# Reading a nanobody interface on a DUF2218 protein

The target is a DUF2218 domain-containing protein from Hyphomicrobiales, and the sequence used here may be just one domain of it. Its binding site is made mostly of helix, with contributions from loops and a strand. The binder is a nanobody of 124 residues.

Target sequence: MIKARTTVATPAASKYLQQLCKHFAHKAPATFDTKQGRVEFPFGLCELEARDNELAISCDSPDDLSMSKMQGVVGGHLERFAWREKLQVRWDQVHWDSGSDA

Starting nanobody: QVQLVESGGGLVQAGGSLTLSCVASGRTDSDYNMGWFRQAPGKEREFVAAIEWGGGLTNYADSVKGRFTISRDDAKNTVYLQMNSLKPEETAVYYCAAADILSDPVVRRKYDYWGQGTQVTVSS

Backbone model:
Amino acid sequence: MIKARTTVATPAASKYLQQLCKHFAHKAPATFDTKQGRVEFPFGLCELEARDNELAISCDSPDDLSMSKMQGVVGGHLERFAWREKLQVRWDQVHWDSGSDA
Amino acid sequence: QVQLVESGGGLVQAGGSLTLSCVASGRTDSDYNMGWFRQAPGKEREFVAAIEWGGGLTNYADSVKGRFTISRDDAKNTVYLQMNSLKPEETAVYYCAAADILSDPVVRRKYDYWGQGTQVTVSS
């Protein structure tokens, strides 16, 4: 199990969270509200949290290739939605699953 | 609904180069994974290269790594396959294909849309 995380500084975290989840809701199981979101991709689980000034995204994938797909899909859509802010998504290092990672 | 049209095929000598193009129409398709497959006479259609939506992630069959480059120009809805150092065994019909963004881009059965194909012939 590979884990990756990113936090993106933005005043529009809730809007991007909802936009991401809504975009994928017709393609994959997704649940979300204004503060939290969850999308079950074929390549893993993506969880999102909208905070006051940042969007936190946490992803779990079964292997390296699935994580590469996850980061491209999730990060790419966030950068597309937030193009006016010039956001660049940078992911934390990939970690093996210990059950205590957040 | 997406329609795909390949071009750029032809006859080339071994060691030569060709660039294939695939133009997508019907929908803005920046939200698809795009792939190239090929089929030689009497063989199964096989994966050649794919470029995933977002992030520029690419996948290549082992037999073409370092010689082929896939790229996309989303403004033109076009995917390219640059083929260098071509070998006679690469003679085939080359097909452009599109798959849902959430699908595995190297798996043939995951591709929903296919072009008509363009012939590439590599002479000895």
């Amino acid at each position: 199990m590979i884990k990756a995380r990113t936090t993106v500084a933005t005043p529009a975290a809730s809007k991007y969270l909802q936009q991401l989840c809504k975009h994928f809701a017709h393609k994959a199981p997704a649940t979300f509200d204004t503060k939290q979101g969850r999308v079950e991709f074929p390549f893993g689980l993506c969880e999102l949290e909208a905070r006051d000034n940042e969007l936190a995204i946490s992803c779990d994938s079964p292997d390296d290739l699935s994580m590469s797909k996850m980061q491209g899909v999730v990060g790419g859509h966030l950068e597309r939605f937030a193009w006016r802010e010039k956001l660049q998504v940078r992911w934390d290092q990939v970690h093996w699953d210990s059950g205590s990672d957040a | 609904q997406v329609q795909l049209v390949e071009s750029g095929g032809g006859l080339v000598q071994a060691g030569g180069s060709l660039t294939l193009s695939c133009v997508a129409s019907g929908r803005t398709d920046s939200d698809y994974n795009m792939g190239w497959f090929r089929q030689a006479p009497g063989k199964e259609r096989e994966f050649v290269a794919a470029i995933e939506w977002g992030g520029g992630l690419t996948n290549y069959a082992d037999s073409v790594k370092g010689r082929f480059t896939i790229s996309r120009d989303d403004a033109k809805n076009t995917v390219y396959l640059q083929m260098n150092s071509l070998k006679p065994e690469e003679t085939a019909v080359y097909y452009c294909a599109a798959a849902d963004i959430l699908s595995d881009p190297v798996v043939r059965r995951k591709y929903d849309y296919w072009g008509q194909g363009t012939q590439v012939t590599v002479s000895s």

All structures and binding effects described here are inferred by computation, not observed in experiments. Residues are numbered sequentially along each chain, rather than by an antibody scheme.

On the target, the helices supply His23, Phe24, Leu65, Ser68, Lys69, Gly72, Val73, Gly76, His77 and Arg80. The strand supplies Phe41, and the loops Lys27, Ala28, Pro42 and Phe43. The nanobody meets this surface with its three binding loops, CDR1 to CDR3, and at the outset its Glu52 and Asp100 form salt bridges with the target's Lys69 and Lys27, respectively.

Every mutation is in the nanobody. Each mutant is made from the running best, initially the starting design, and compared with it.

## CDR3 and the surface around the target's Lys27

Q: The nanobody's Leu102, in CDR3, rests against the target's Lys27, Phe41, Pro42 and Phe43. What does Leu102→Gly do?

A: The modelled interface deteriorates sharply, and the mutation is dropped. No reliable binding position is found for the mutant. Glycine has no side chain to cover the two phenylalanines and the proline, so a hydrophobic anchor is probably lost.

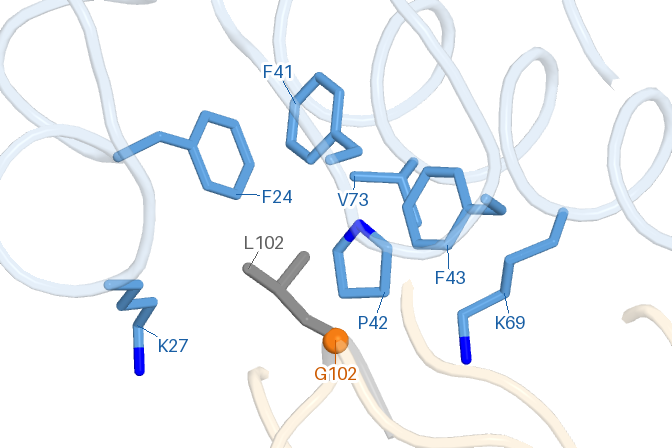
Leu102→Gly, overlaid on the earlier pose near the target's Phe41, Pro42 and Phe43, with the old side chain in gray, the new residue in orange and the target's residues in blue. These views use one predicted model apiece and draw its polar contacts as dashes; a bond that most other predictions lack is treated as absent in the text.

Q: Next door, Ile101 touches the target's Lys27 and Val73, and its backbone hydrogen-bonds to Lys69. How does Ile101→Arg fare?

A: It is predicted to impair binding severely, so isoleucine stays. The complex cannot be modelled with confidence. A long, positively charged side chain is likely a poor match for a spot between a valine and a lysine.

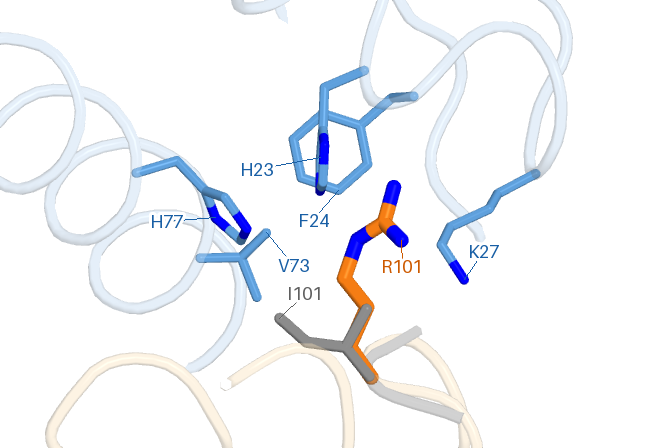
Ile101→Arg, overlaid on the earlier pose beside the target's Lys27 and Val73.

## CDR1 and the target's histidines

Q: Asp31, in CDR1, hydrogen-bonds to the target's His23 and His77. What follows from Asp31→Asn?

A: The change is computed to be highly unfavorable and is set aside. The mutant has no convincing placement on the target. Asparagine is nearly the same shape as aspartate but is neutral and swaps an acceptor oxygen for a donor group, which suggests that the carboxylate itself matters. The target's Lys27 and Arg80 are also nearby.

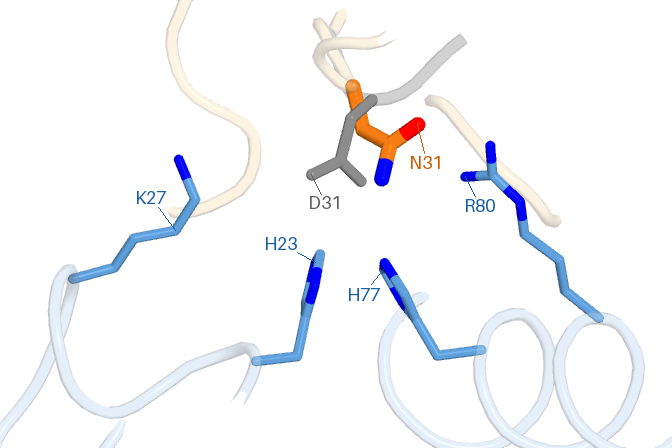
Asp31→Asn, overlaid on the earlier pose with the target's His23, His77 and Arg80.

Q: What about Asp31→Gly, at the same link to the target's His23 and His77?

A: The modelled interface deteriorates greatly, and aspartate is retained. Again no trustworthy pose emerges. Glycine and asparagine share the loss of negative charge, which is the simplest reading of both results.

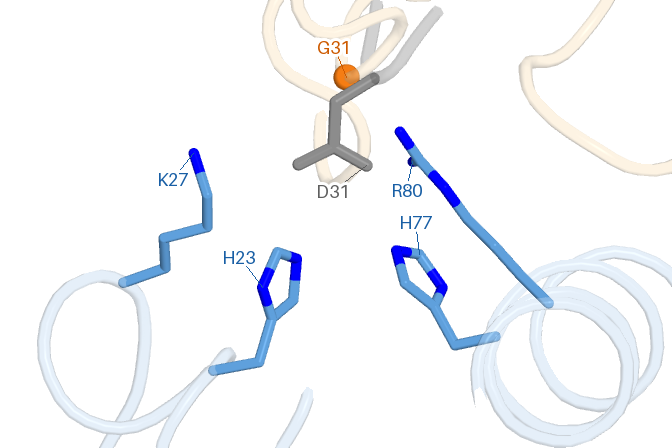
Asp31→Gly, overlaid on the earlier pose with the target's His23 and His77.

## Hydrophobic contacts of CDR3 and CDR2

Q: Back at Leu102, which lies against the target's Lys27 and its Phe41–Pro42–Phe43 stretch, what is the effect of Leu102→Ser?

A: This mutation is predicted to impair binding and is not kept. Its placement is uncertain. A small, polar serine presumably leaves the hydrophobic patch uncovered, although nothing in the contacts explains why the setback is milder than with glycine.

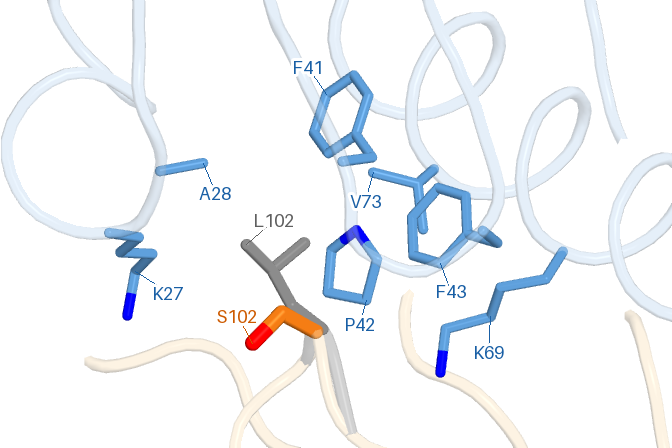
Leu102→Ser, overlaid on the earlier pose near the target's Phe41, Pro42 and Phe43.

Q: Trp53, in CDR2, lies along a target helix at Gly76, His77 and Arg80. What happens with Trp53→Ala?

A: The substitution is computed to be unfavorable, so tryptophan remains. No dependable pose results. A glycine leaves a flat spot on a helix where a broad ring can settle, and alanine's methyl group probably cannot cover it.

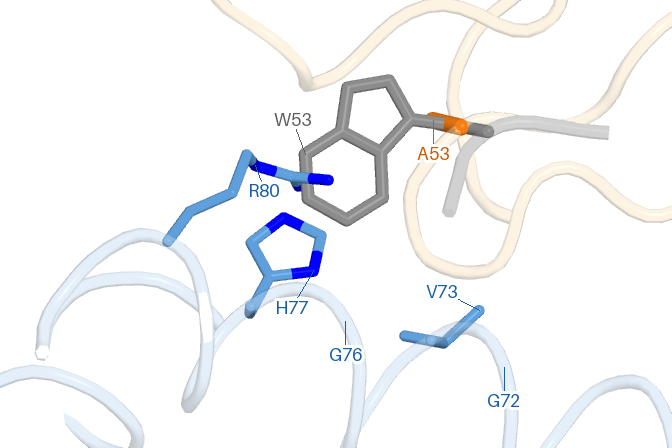
Trp53→Ala beside the target's Gly76, His77 and Arg80.

Q: Ile101 meets the target's Lys27 and Val73 with its side chain and Lys69 with its backbone. How does Ile101→Leu compare?

A: Predicted binding is essentially unchanged, and the running best keeps isoleucine. Leucine preserves the backbone hydrogen bond and the Val73 contact but loses Lys27. Meanwhile, the nanobody's Trp53 gains contact with the target's Val73 and gives up Arg80. The position appears to accept either branching pattern in a hydrophobic side chain of this size.

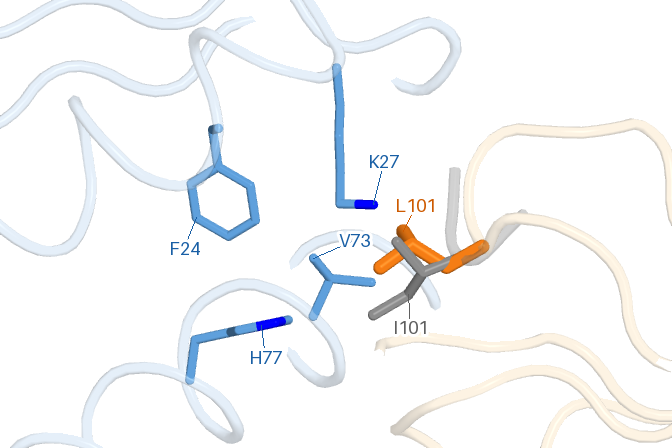
Ile101→Leu near the target's Lys27 and Val73.

## CDR2 along the target's helix

Q: Leu57, in CDR2, touches the target's Ser68. What comes of Leu57→Ile?

A: The modelled interface improves, and this mutant becomes the running best. Ile57 keeps Ser68 and also reaches the target's Lys69. Isoleucine branches closer to the backbone, which may place its carbons better against the hydrocarbon stem of that lysine.

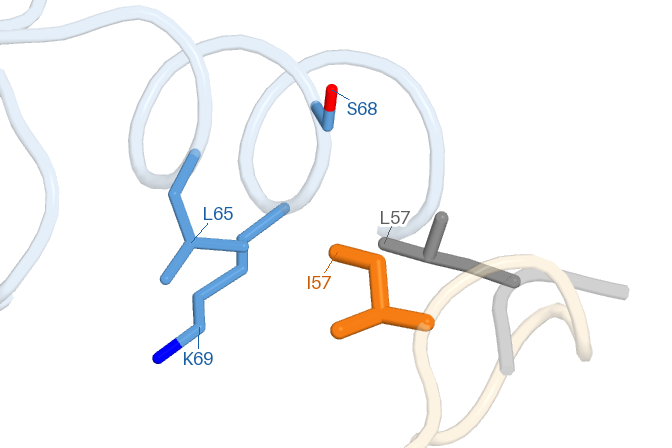
Leu57→Ile beside the target's Ser68 and Lys69.

Q: With Ile57 in place, the nanobody's Trp53 covers the target's Val73, Gly76 and His77. What does Trp53→Thr do?

A: It is predicted to impair binding greatly and is discarded. The model finds no secure way to dock this mutant. Threonine is likely too short to span the stretch of helix that the indole ring covers.

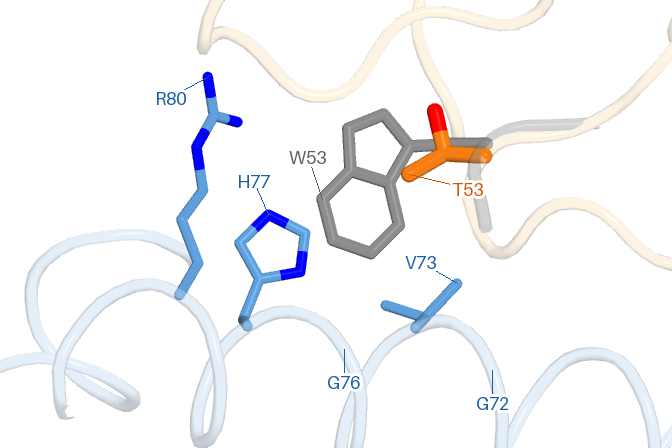
Trp53→Thr, overlaid on the earlier pose at the target's Val73, Gly76 and His77.

Q: And Trp53→Ser, facing the same Val73, Gly76 and His77 of the target?

A: This is computed to be strongly unfavorable, and the running best stands. The pose is again unreliable. Serine offers even less nonpolar surface than threonine, and its hydroxyl seems no substitute for the ring.

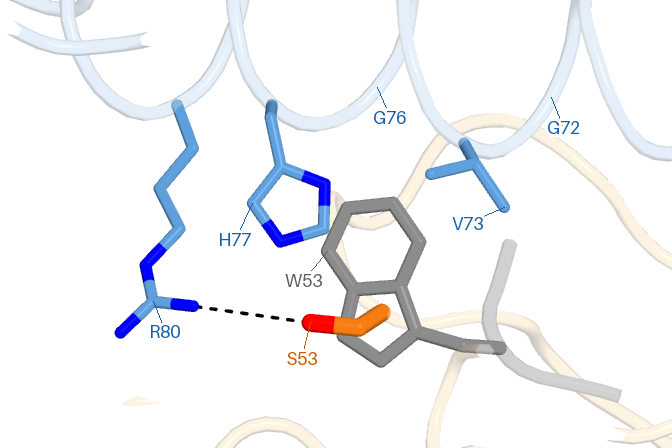
Trp53→Ser beside the target's Val73, Gly76 and His77.

Q: How does Trp53→Asn, which puts an amide where the ring meets the target's Val73, Gly76 and His77, turn out?

A: The modelled interface deteriorates severely, with no credible pose, and tryptophan stays. Alanine, threonine, serine and asparagine are all much smaller than tryptophan, so the loss of a broad contact surface could account for every result here. Other aromatic residues are untested.

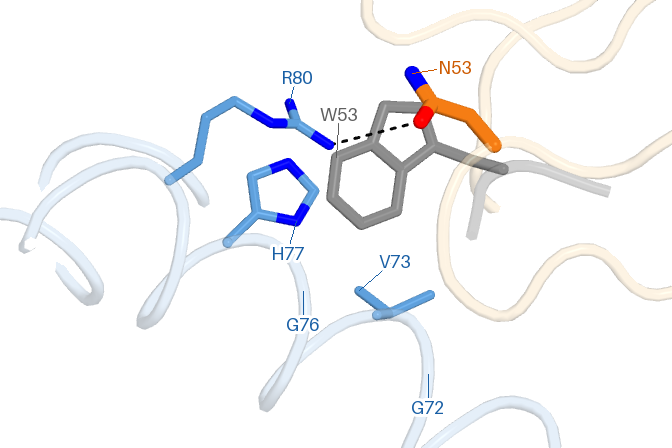
Trp53→Asn beside the target's Val73, Gly76 and His77.

## CDR3 at and away from the contact surface

Q: In the running best, Ile101 sits against the target's Lys27 and Val73. What is the result of Ile101→Asn?

A: The mutation is predicted to impair binding and is not carried forward. Asn101 hydrogen-bonds to Lys27 but no longer touches Val73. The nanobody's Asp31 also gains a salt bridge with Lys27, and its Asp100 gains close contact with that lysine. These additions apparently do not repay the lost hydrophobic packing, a reading that also fits the arginine and leucine mutants.

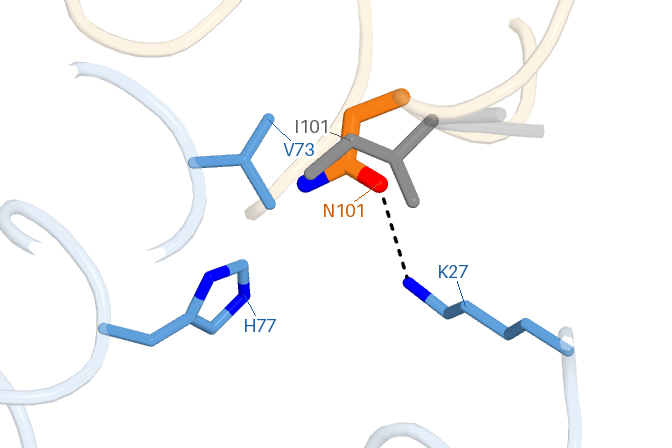
Ile101→Asn near the target's Lys27 and Val73.

Q: Ala99, in CDR3, has no consistent contact with the target. What does Ala99→Gly change?

A: The effect is computed to be about neutral, and alanine is kept. Gly99 makes no lasting contact either. The methyl group seems to contribute little to holding the loop in its binding shape.

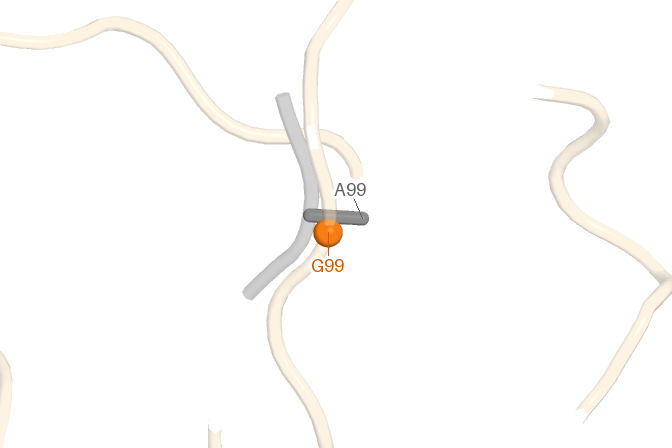
Ala99→Gly, with no target residue close enough to be drawn.

Q: Leu102 still contacts the target's Lys27, Phe41, Pro42 and Phe43. How does Leu102→Gln fare?

A: The modelled interface deteriorates drastically, so leucine stays. The mutant cannot be placed with any certainty. Glutamine is roughly as large as leucine but ends in a polar amide, suggesting that bulk alone does not satisfy this patch.

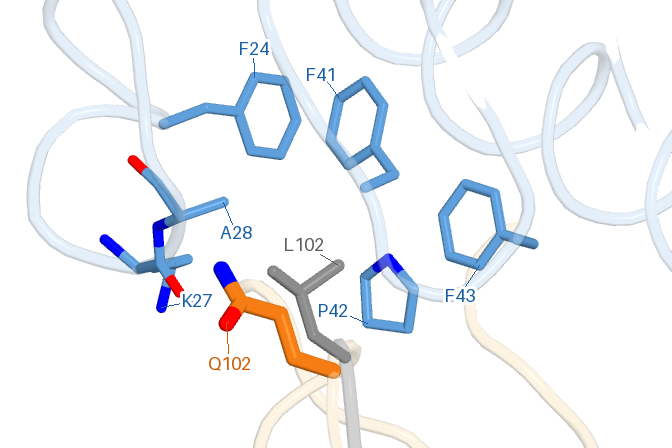
Leu102→Gln, overlaid on the earlier pose near the target's Phe41, Pro42 and Phe43.

Q: What about Leu102→Trp, in leucine's place against the target's Lys27, Phe41, Pro42 and Phe43?

A: It is computed to be unfavorable and is left behind. Trp102 touches those same residues plus the target's Phe24, Ala28, Lys69 and Val73, but the nanobody adopts a different pose. The ring may be too large to fit the original arrangement. Together with glycine, serine and glutamine, this points to a need for a medium-sized hydrophobic side chain, and it shows that more contacts need not mean a better design.

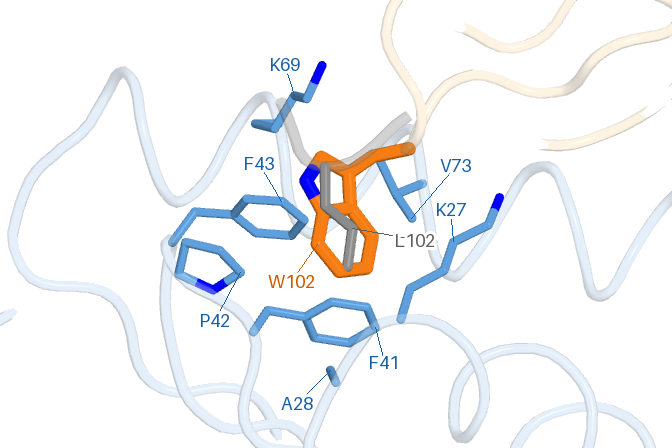
Leu102→Trp among the target's Lys27, Phe41, Pro42, Phe43 and Val73.

Q: Arg109, further along CDR3, makes no persistent contact with the target. What follows from Arg109→Glu?

A: This mutation is predicted to improve binding and joins Ile57 in the running best. Glu109 has no stable target contact either, so the contacts do not explain the gain. One possibility is that reversing the charge suits a site bearing Lys27, Lys69 and Arg80. An effect on the shape of CDR3 is another.

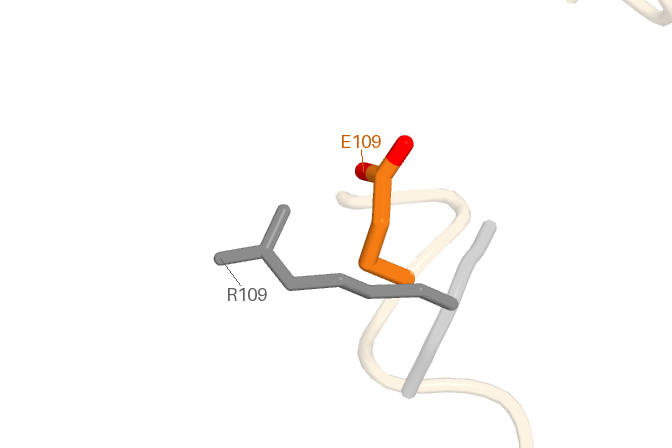
Arg109→Glu, with no target residue close enough to be drawn.

## CDR2 near the target's Gly72

Q: The nanobody's Gly54, next to Trp53, has no regular contact with the target. What does Gly54→Ala do?

A: The modelled interface improves, and the mutation is added to the running best. Ala54 nestles against the target's Gly72. Its methyl group probably fills space left by that glycine's missing side chain, and it may also stiffen CDR2.

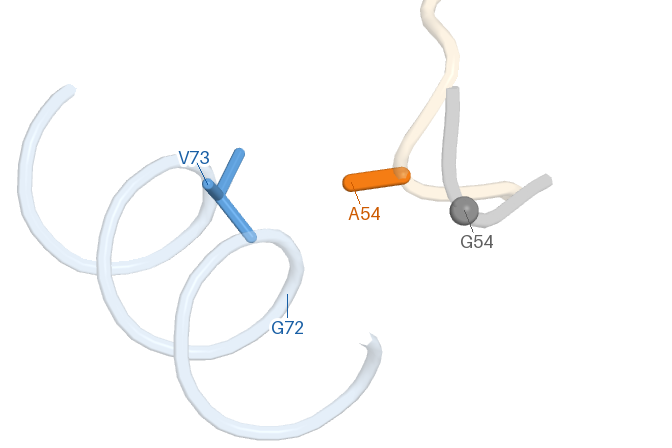
Gly54→Ala beside the target's Gly72 and Val73.

## The whole interface

The best design overall carries Gly54→Ala/Leu57→Ile/Arg109→Glu. It is predicted to bind far better than the starting nanobody, although its modelled interface has only moderate confidence.

Final nanobody: QVQLVESGGGLVQAGGSLTLSCVASGRTDSDYNMGWFRQAPGKEREFVAAIEWAGGITNYADSVKGRFTISRDDAKNTVYLQMNSLKPEETAVYYCAAADILSDPVVREKYDYWGQGTQVTVSS

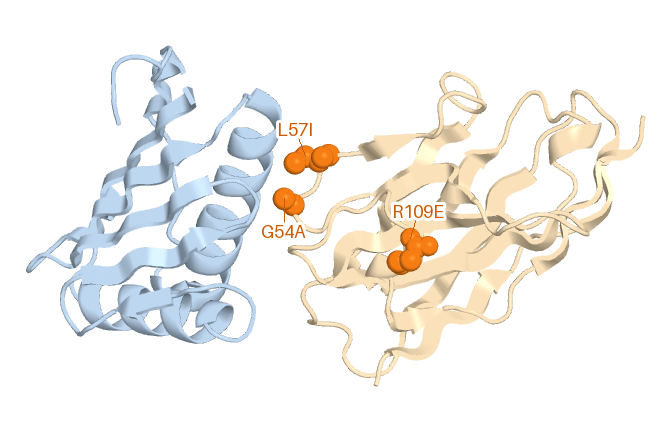
The final complex, with the target in pale blue, the nanobody in pale orange and the side chains that differ from the start as orange spheres.

## What this target wants from a binder

The predictions favor a hydrophobic center built from the nanobody's Trp53, Ile101 and Leu102. Position 53 suits a broad ring lying over the target's Val73, Gly76 and His77. Position 101 takes isoleucine or leucine against the target's Val73, and position 102 prefers leucine on its Phe41, Pro42 and Phe43.

Around this center, the models favor acidic side chains. In the final design, the nanobody's Asp31 hydrogen-bonds to the target's His23 and His77 and forms a salt bridge with Arg80. The nanobody's Glu52 and Asp100 pair with the target's Lys69 and Lys27, though neither is tested by mutation.

The computed gains come from the edges: alanine at 54 against the target's Gly72, isoleucine at 57 against its Ser68 and Lys69, and glutamate at 109 without direct contact. The predictions argue against removing the charge at 31, shrinking 53, putting polar or positively charged side chains at 101, or making 102 tiny, polar or as bulky as tryptophan.